# Reading the interface between an antibody Fv and a bacterial endonuclease

The target, an endonuclease (or one domain of it) from candidate phyla bacteria: MYYVYILRSGSNNKYYIGYTSDLNQRIKSHNSGRNKSTKVGIPWKVVHNEQFEDKKSAWLREKQIKDYKGGEAFKKLINGGVA

The starting Fv: VH: EVQLLESGGGLVQPGGSLRLSCAASGFTFSDYSMNWVRQAPGKGLEWVSSIQAYSGYAYYADSLKGRFTISRDNSKNTLYLQMNSLRAEDTAVYYCARQQRQSLDIWGQGTLVTVSS VL: QSVLTQPPSASGTPGQRVTISCTGTSSDILIYNYLSWYQQLPGTAPKLLIYGDNERPSGVPNRFSGSKSGTSASLAISGLRSEDFADYYCGTWDNILNRRVFGGGTRLEIK

Structure prediction before any mutation:
Amino acid sequence: MYYVYILRSGSNNKYYIGYTSDLNQRIKSHNSGRNKSTKVGIPWKVVHNEQFEDKKSAWLREKQIKDYKGGEAFKKLINGGVA
Amino acid sequence: EVQLLESGGGLVQPGGSLRLSCAASGFTFSDYSMNWVRQAPGKGLEWVSSIQAYSGYAYYADSLKGRFTISRDNSKNTLYLQMNSLRAEDTAVYYCARQQRQSLDIWGQGTLVTVSS
Amino acid sequence: QSVLTQPPSASGTPGQRVTISCTGTSSDILIYNYLSWYQQLPGTAPKLLIYGDNERPSGVPNRFSGSKSGTSASLAISGLRSEDFADYYCGTWDNILNRRVFGGGTRLEIK
Repeated sequence: MYYVYILRSGSNNKYYIGYTSDLNQRIKSHNSGRNKSTKVGIPWKVVHNEQFEDKKSAWLREKQIKDYKGGEAFKKLINGGVA
Repeated sequence: EVQLLESGGGLVQPGGSLRLSCAASGFTFSDYSMNWVRQAPGKGLEWVSSIQAYSGYAYYADSLKGRFTISRDNSKNTLYLQMNSLRAEDTAVYYCARQQRQSLDIWGQGTLVTVSS
Repeated sequence: QSVLTQPPSASGTPGQRVTISCTGTSSDILIYNYLSWYQQLPGTAPKLLIYGDNERPSGVPNRFSGSKSGTSASLAISGLRSEDFADYYCGTWDNILNRRVFGGGTRLEIK
């Protein structure tokens, strides 16, 4: 069981993309202040998640979402294509 | 122009089965996770099931205990709910809803399912 | 037993401001997840009123506002009108249990 997730910072509105086998634990970790790359953006909230049965599918999806580079495909994903 | 239209509701005896459909129009259906939410007469909203857009992964309320199956056909812009082993407590209006940013931003008008002998 | 608790009713008179609360039974559910509010007018389907804790969809008047702090959230309706007679539900996705949850709903009466 694997998750691809997108977080939004409550303090600076930046996004973070990751994947994990334990989403609850990972969200708590990002909000604990122990992760250097996400510390300044606490608190983090989940805006999107996708679940996969295998690690490779989740890893490929995370890479695909990161390759959107915050463009229109990314905006569509987190906003659900709202007109 | 964005619309969801449920169908397939009706009167069914306990132990019976029904398949609900939700026809989507006015948006790219395959981009959105979809949900079923029900409301028994005089009661509040109760989430039934969700299906994710990309992965196709499905989630169910624990109260269903494997009796219901959510599915979608992106080529037909249609969401389905297969309901088996129906019980009186399943009597409700069933809503189809589009998901955006973890919220349900577009709802259909609902279809009534009545489970009664 | 709802993990989101709302008062069963609220009331006000035209022009007043009312608030409807939504409280999580677990601190994690509202802290890490966005909350939405839904309005259900009599005999109709629910409608998204507030998303992202405090954002309004296009077409929702600015007299509707949401706020959230810790395990508690509020929907405020200012300039109350007779058409605001409805049931109001808070809702969120619970990432721990992988389920969507709604509050029990609040019936708003306009006197």

The site centres on the target's strand from K45 to F52, with helical residues such as K28, R61 and K76 and the C-terminal tail around it. Binder residues carry VH or VL, and all others belong to the target. Numbering is sequential along each chain and follows no antibody scheme. All structures and binding effects here are computed predictions, not experimental findings.

## Trial 1

Is VL D53W likely to make the binder stickier toward the target?

Prediction: No, likely far less sticky. VL D53, in CDR-L2, forms a salt bridge with target K45. Tryptophan cannot be placed reliably, but losing the charge pair is a plausible cost. Aspartate stays.

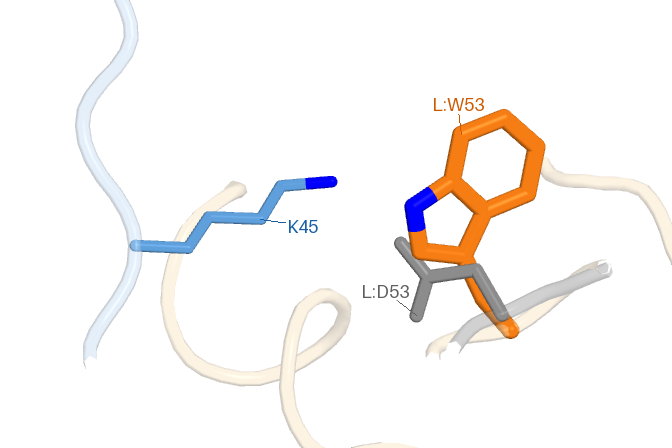
VL D53W overlaid on the earlier pose near target K45, with the old side chain gray, the new one orange and the target residue blue. Throughout, dashed lines are the polar contacts of just the one model drawn; the text follows the consensus of the predictions, so the two can differ.

## Trial 2

Are VH Y32F and VH Y57H expected to increase affinity?

Prediction: No; little change is expected. In CDR-H1, phenylalanine gives up tyrosine's packing against target G80 and G81 and its hydrogen bonds to the G81 and V82 backbone. In CDR-H2, histidine only grazes Q51, where tyrosine engaged both M1 and Q51. These contacts appear dispensable, but neither mutation is kept.

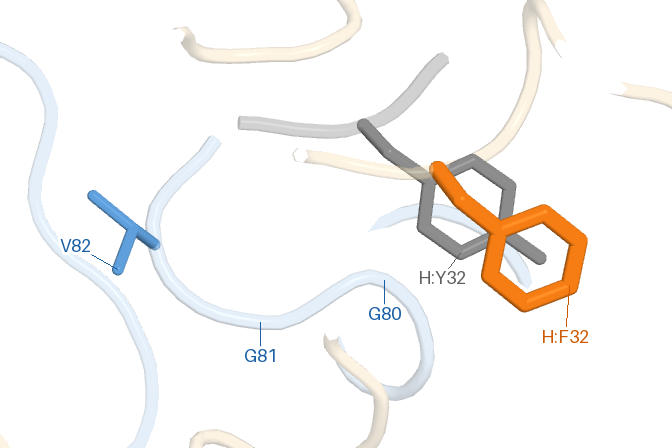
VH Y32F beside target G80, G81 and V82.

## Trial 3

What does VL Y34W do to binding?

Prediction: It impairs modelled binding. This CDR-L1 tyrosine rests against target K45, V46 and V47. Tryptophan trades V46 for R8, while VH S55 loses a hydrogen bond and VH R101 leaves I78. The larger ring may fit the strand poorly, and tyrosine stays.

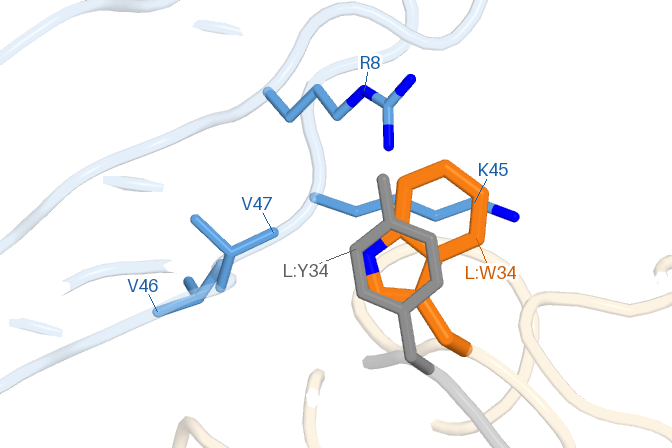
VL Y34W among target R8, K45, V46 and V47.

## Trial 4

Are VH Y32L and VL N95L likely to make the binder stickier?

Prediction: Yes, likely stickier. VH L32 lets go of the target's tail. In CDR-L3, VL L95 exchanges a hydrogen bond to N49 for light contact with L23, N24, I27 and V46, and VH Q102 gains a hydrogen bond to the V46 backbone. Leucine may suit that mostly hydrophobic patch, though the credit cannot be divided. Both mutations carry forward.

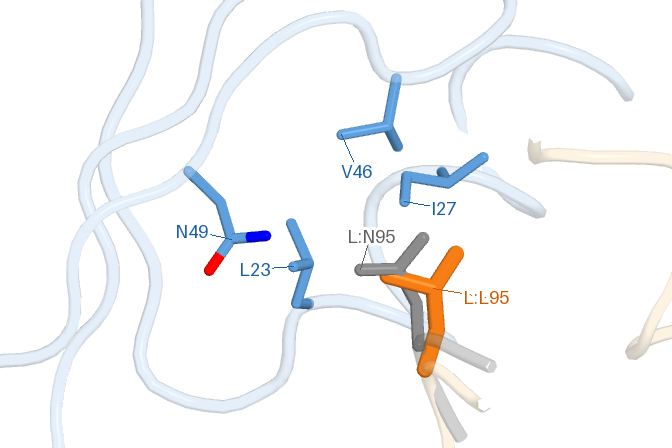
VL N95L near target L23, I27, V46 and N49.

## Trial 5

Is VH L104F expected to increase affinity?

Prediction: Yes, an increase is expected. Neither side chain at this CDR-H3 position holds a stable contact with the target, yet VL W93 now settles against L23, V46 and N49. The benefit seems indirect, perhaps through repacking of the binder's loops. The mutation joins the best design so far.

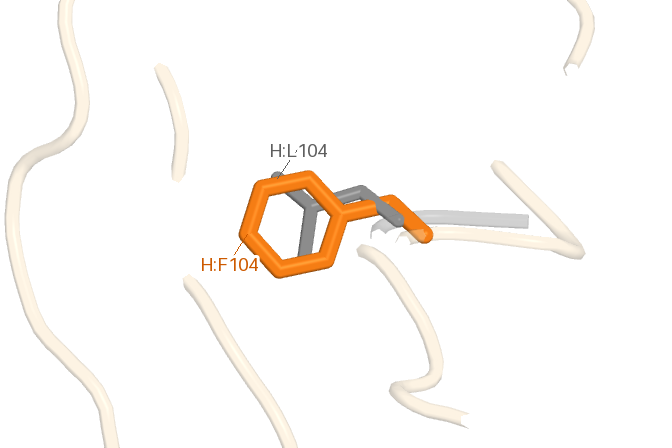
VH L104F, with no target residue close enough to show.

## Trial 6

What do VH Y54K and VH Q100N do to binding?

Prediction: They greatly impair computed binding. In the best design so far, VH Y54 of CDR-H2 lies against target F52 and R61 and hydrogen-bonds to Q64. Lysine keeps only the similarly charged R61. In CDR-H3, asparagine replaces packing against N79 and G80 with hydrogen bonds to their backbone. The missing ring is a plausible cause, and both mutations are dropped.

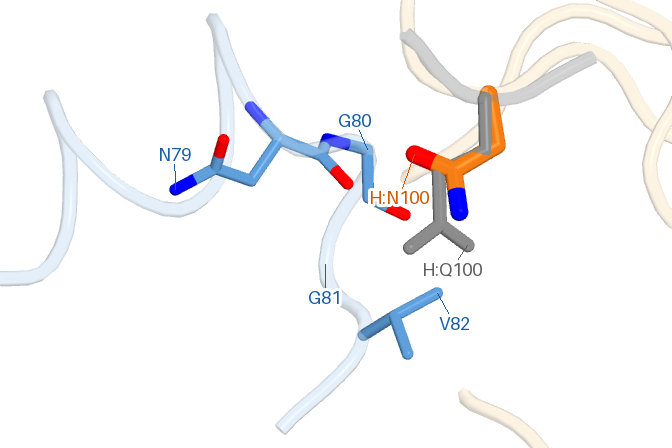
VH Q100N beside target N79, G80, G81 and V82.

## Trial 7

Are VH Y54R and VL Y34H likely to make the binder stickier?

Prediction: No, likely much less sticky. Arginine loses target F52 and Q64 and brings positive charge close to R61. The smaller histidine retains K45 but loses V47. Repulsion and reduced packing may both contribute. Neither is kept.

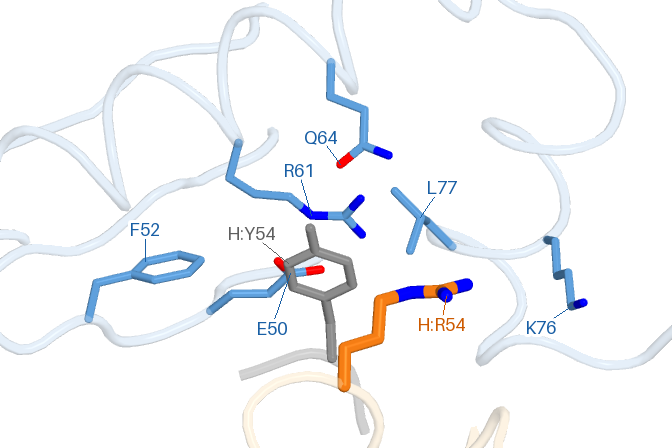
VH Y54R near target E50, F52, R61 and Q64.

## Trial 8

Are VH R101S and VL Y32E expected to increase affinity?

Prediction: No; a large decrease is expected. VL Y32, in CDR-L1, covers target I27, K28 and N31 and shares a backbone hydrogen bond with V46. Glutamate merely brushes this area. In CDR-H3, serine swaps packing against N79 for a hydrogen bond to the V47 backbone. Either loss of bulk could be responsible, and both are discarded.

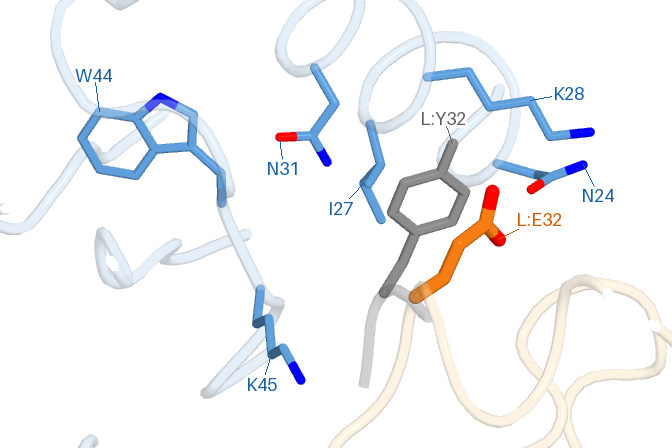
VL Y32E near target N24, I27, K28 and N31.

## Trial 9

What do VL D28E and VL I31Q do to binding?

Prediction: They leave modelled binding about unchanged. Both lie in CDR-L1. Glutamate preserves the salt bridge to target K28 and adds packing, while glutamine skims K45 as isoleucine did. With the charge pair intact, the interface probably changes little. Neither is adopted.

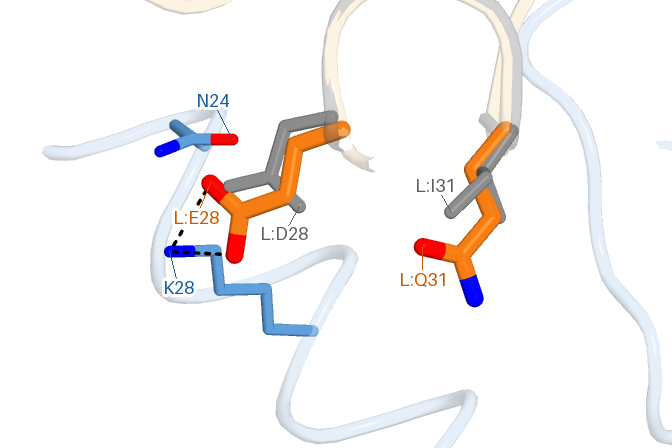
VL D28E and VL I31Q with target N24 and K28.

## Trial 10

Are VH Q100G and VL Y34E likely to make the binder stickier?

Prediction: Yes, likely stickier. Glutamate keeps tyrosine's contacts with target K45 and V47, and its charge may suit the basic K45 and R8, although no salt bridge appears. Glycine sits only lightly on N79, G80 and V82, perhaps letting CDR-H3 adjust: VH R101 now reaches V47, despite approaching R8. Either mutation could supply the gain, and both carry forward.

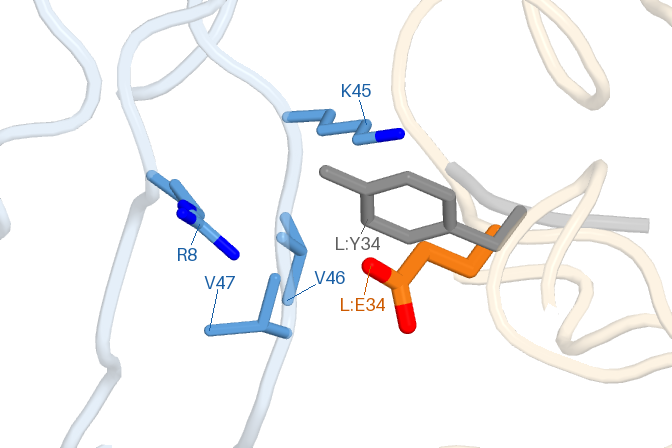
VL Y34E among target R8, K45, V46 and V47.

## Trial 11

Are VH Y54D and VL R56N expected to increase affinity?

Prediction: No; a steep decrease is expected. Aspartate gains a salt bridge with target R61 but loses F52 and Q64 and sits near the negative E50. VH Q52 also loses its hydrogen bonds to the N49 and Q51 backbone. VL position 56, in CDR-L2, has no lasting target contact either way, so VH Y54D is the likelier cause. Both are dropped.

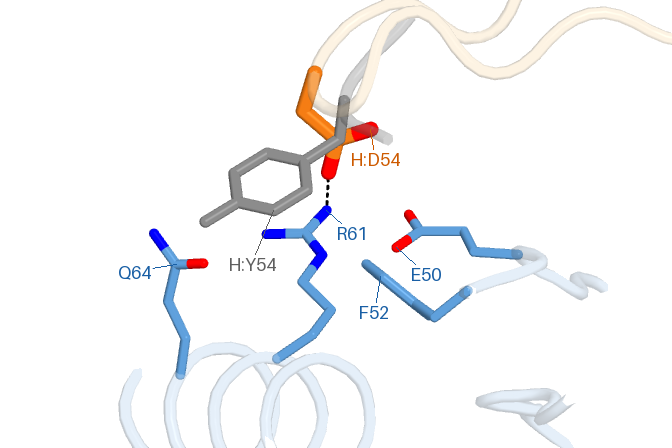
VH Y54D near target E50, F52, R61 and Q64.

## Trial 12

What does VL R56W do to binding?

Prediction: It leaves computed binding roughly unchanged. Neither residue engages the target steadily. This tolerance supports the idea that the aspartate caused the previous trial's loss. Arginine stays.

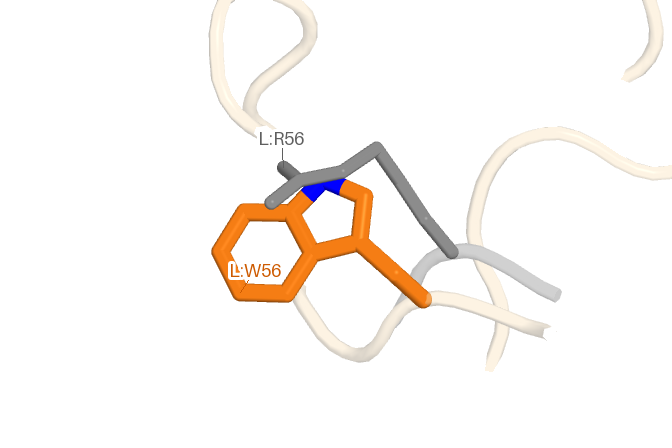
VL R56W, with no target residue near enough to draw.

## Trial 13

Are VH Q102G and VL W93S likely to make the binder stickier?

Prediction: No, likely less sticky. VL W93, in CDR-L3, spans target Y3, L23, V46 and N49, and serine holds none of them. In CDR-H3, glycine loosens the contact with V47, while neighbouring VH R101 loses packing and a backbone hydrogen bond with N79. The smaller residues probably leave gaps. Neither is kept.

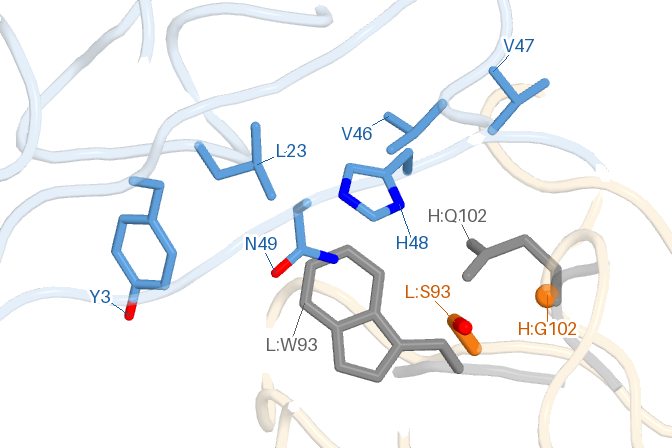
VL W93S and VH Q102G with target Y3, L23, V46, V47 and N49.

## Trial 14

Are VH Y54K and VH Y59H expected to increase affinity?

Prediction: No; a large decrease is expected. Histidine turns a glancing CDR-H2 contact with target Q51 into packing and a hydrogen bond. Lysine again forfeits F52 and Q64, which probably outweighs that gain. The best design so far stands.

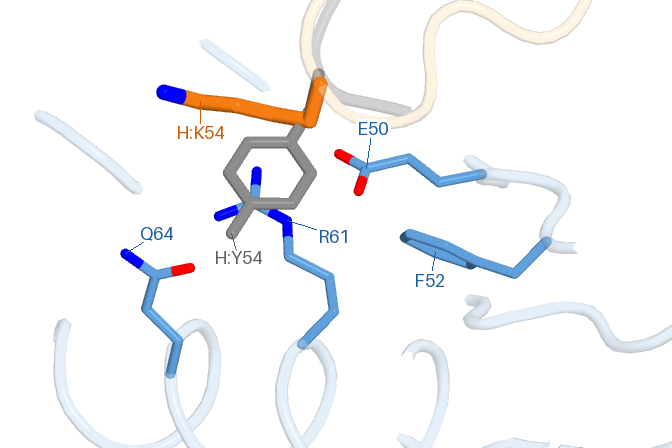
VH Y54K near target E50, F52, R61 and Q64.

## Trial 15

What do VH S55T and VH Y57F do to binding?

Prediction: They impair modelled binding. Phenylalanine retains the packing against target M1 and Q51. Threonine still meets F52 but lacks serine's hydrogen bond to the Q51 backbone, and VH Y54 slips off F52. The extra methyl may crowd CDR-H2, though it is not tested alone. Both are discarded.

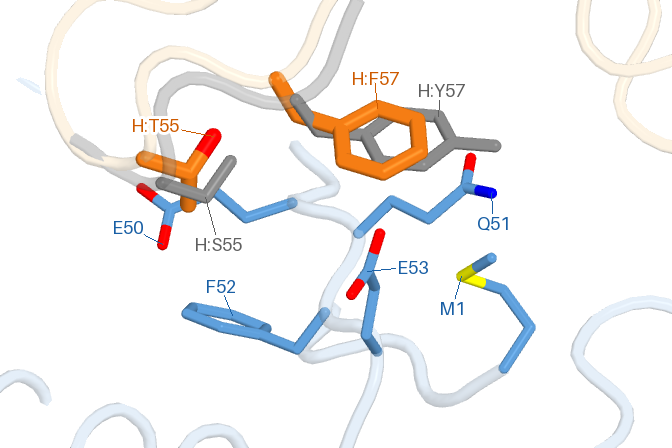
VH S55T and VH Y57F beside target M1, Q51 and F52.

## Trial 16

Are VH L32A and VL E34R likely to make the binder stickier?

Prediction: No, likely far less sticky. Alanine loses the contact that VH L32 by now makes with target G80. Arginine leaves K45 and V47 and lies near the positive R8, and the binder shifts its pose. Charge repulsion is a reasonable explanation, though alanine may contribute. Neither is kept.

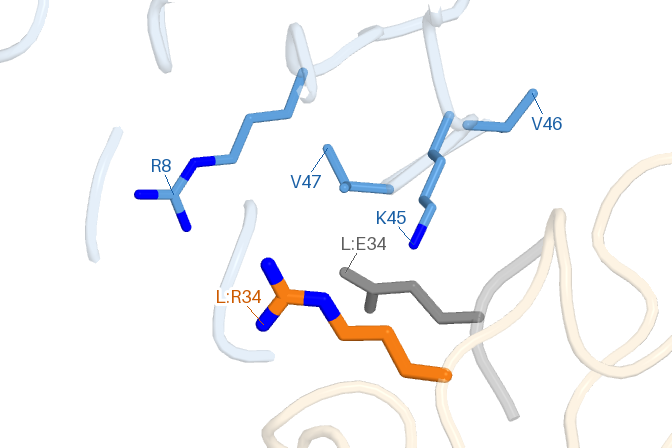
VL E34R with target R8, K45, V46 and V47.

## What this target wants from a binder

The best design overall: VH: EVQLLESGGGLVQPGGSLRLSCAASGFTFSDLSMNWVRQAPGKGLEWVSSIQAYSGYAYYADSLKGRFTISRDNSKNTLYLQMNSLRAEDTAVYYCARQGRQSFDIWGQGTLVTVSS VL: QSVLTQPPSASGTPGQRVTISCTGTSSDILIYNELSWYQQLPGTAPKLLIYGDNERPSGVPNRFSGSKSGTSASLAISGLRSEDFADYYCGTWDLILNRRVFGGGTRLEIK

It carries VH Y32L, VH Q100G, VH L104F, VL Y34E and VL N95L. It is predicted to bind far better than the start, with a confidently modelled interface.

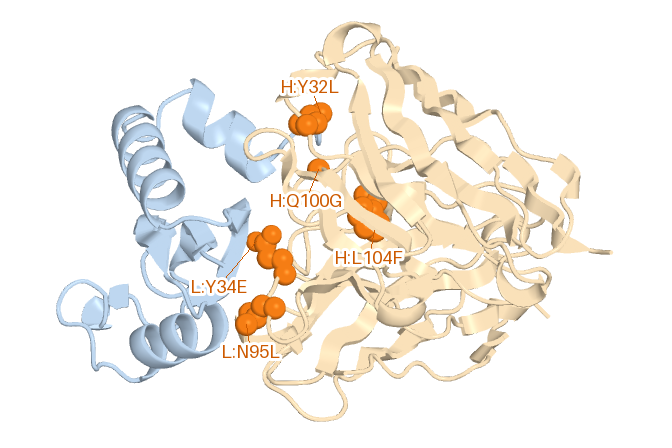
The final complex, with the target pale blue, the binder pale orange and side chains that differ from the start as orange spheres.

The predictions favor aromatic side chains at three places: VH Y54 against target F52 and R61, VL Y32 against the helix around K28, and VL W93 against Y3, L23 and V46. This is inferred from paired mutations and is best supported for VH Y54. Along the strand, they favor polar VH Q52 and small VH S55, which hydrogen-bond to the target's backbone.

Facing the basic K28, K45 and R8, they favor acids at VL 28, VL 53 and probably VL 34. Phenylalanine at VH 104 appears to help indirectly, while leucines at VH 32 and VL 95 and glycine at VH 100 are supported only as members of pairs.

The predictions argue against charged replacements for VH Y54, tryptophan or arginine at VL 34, tryptophan at VL 53, and giving up aromatic packing for a single new polar bond.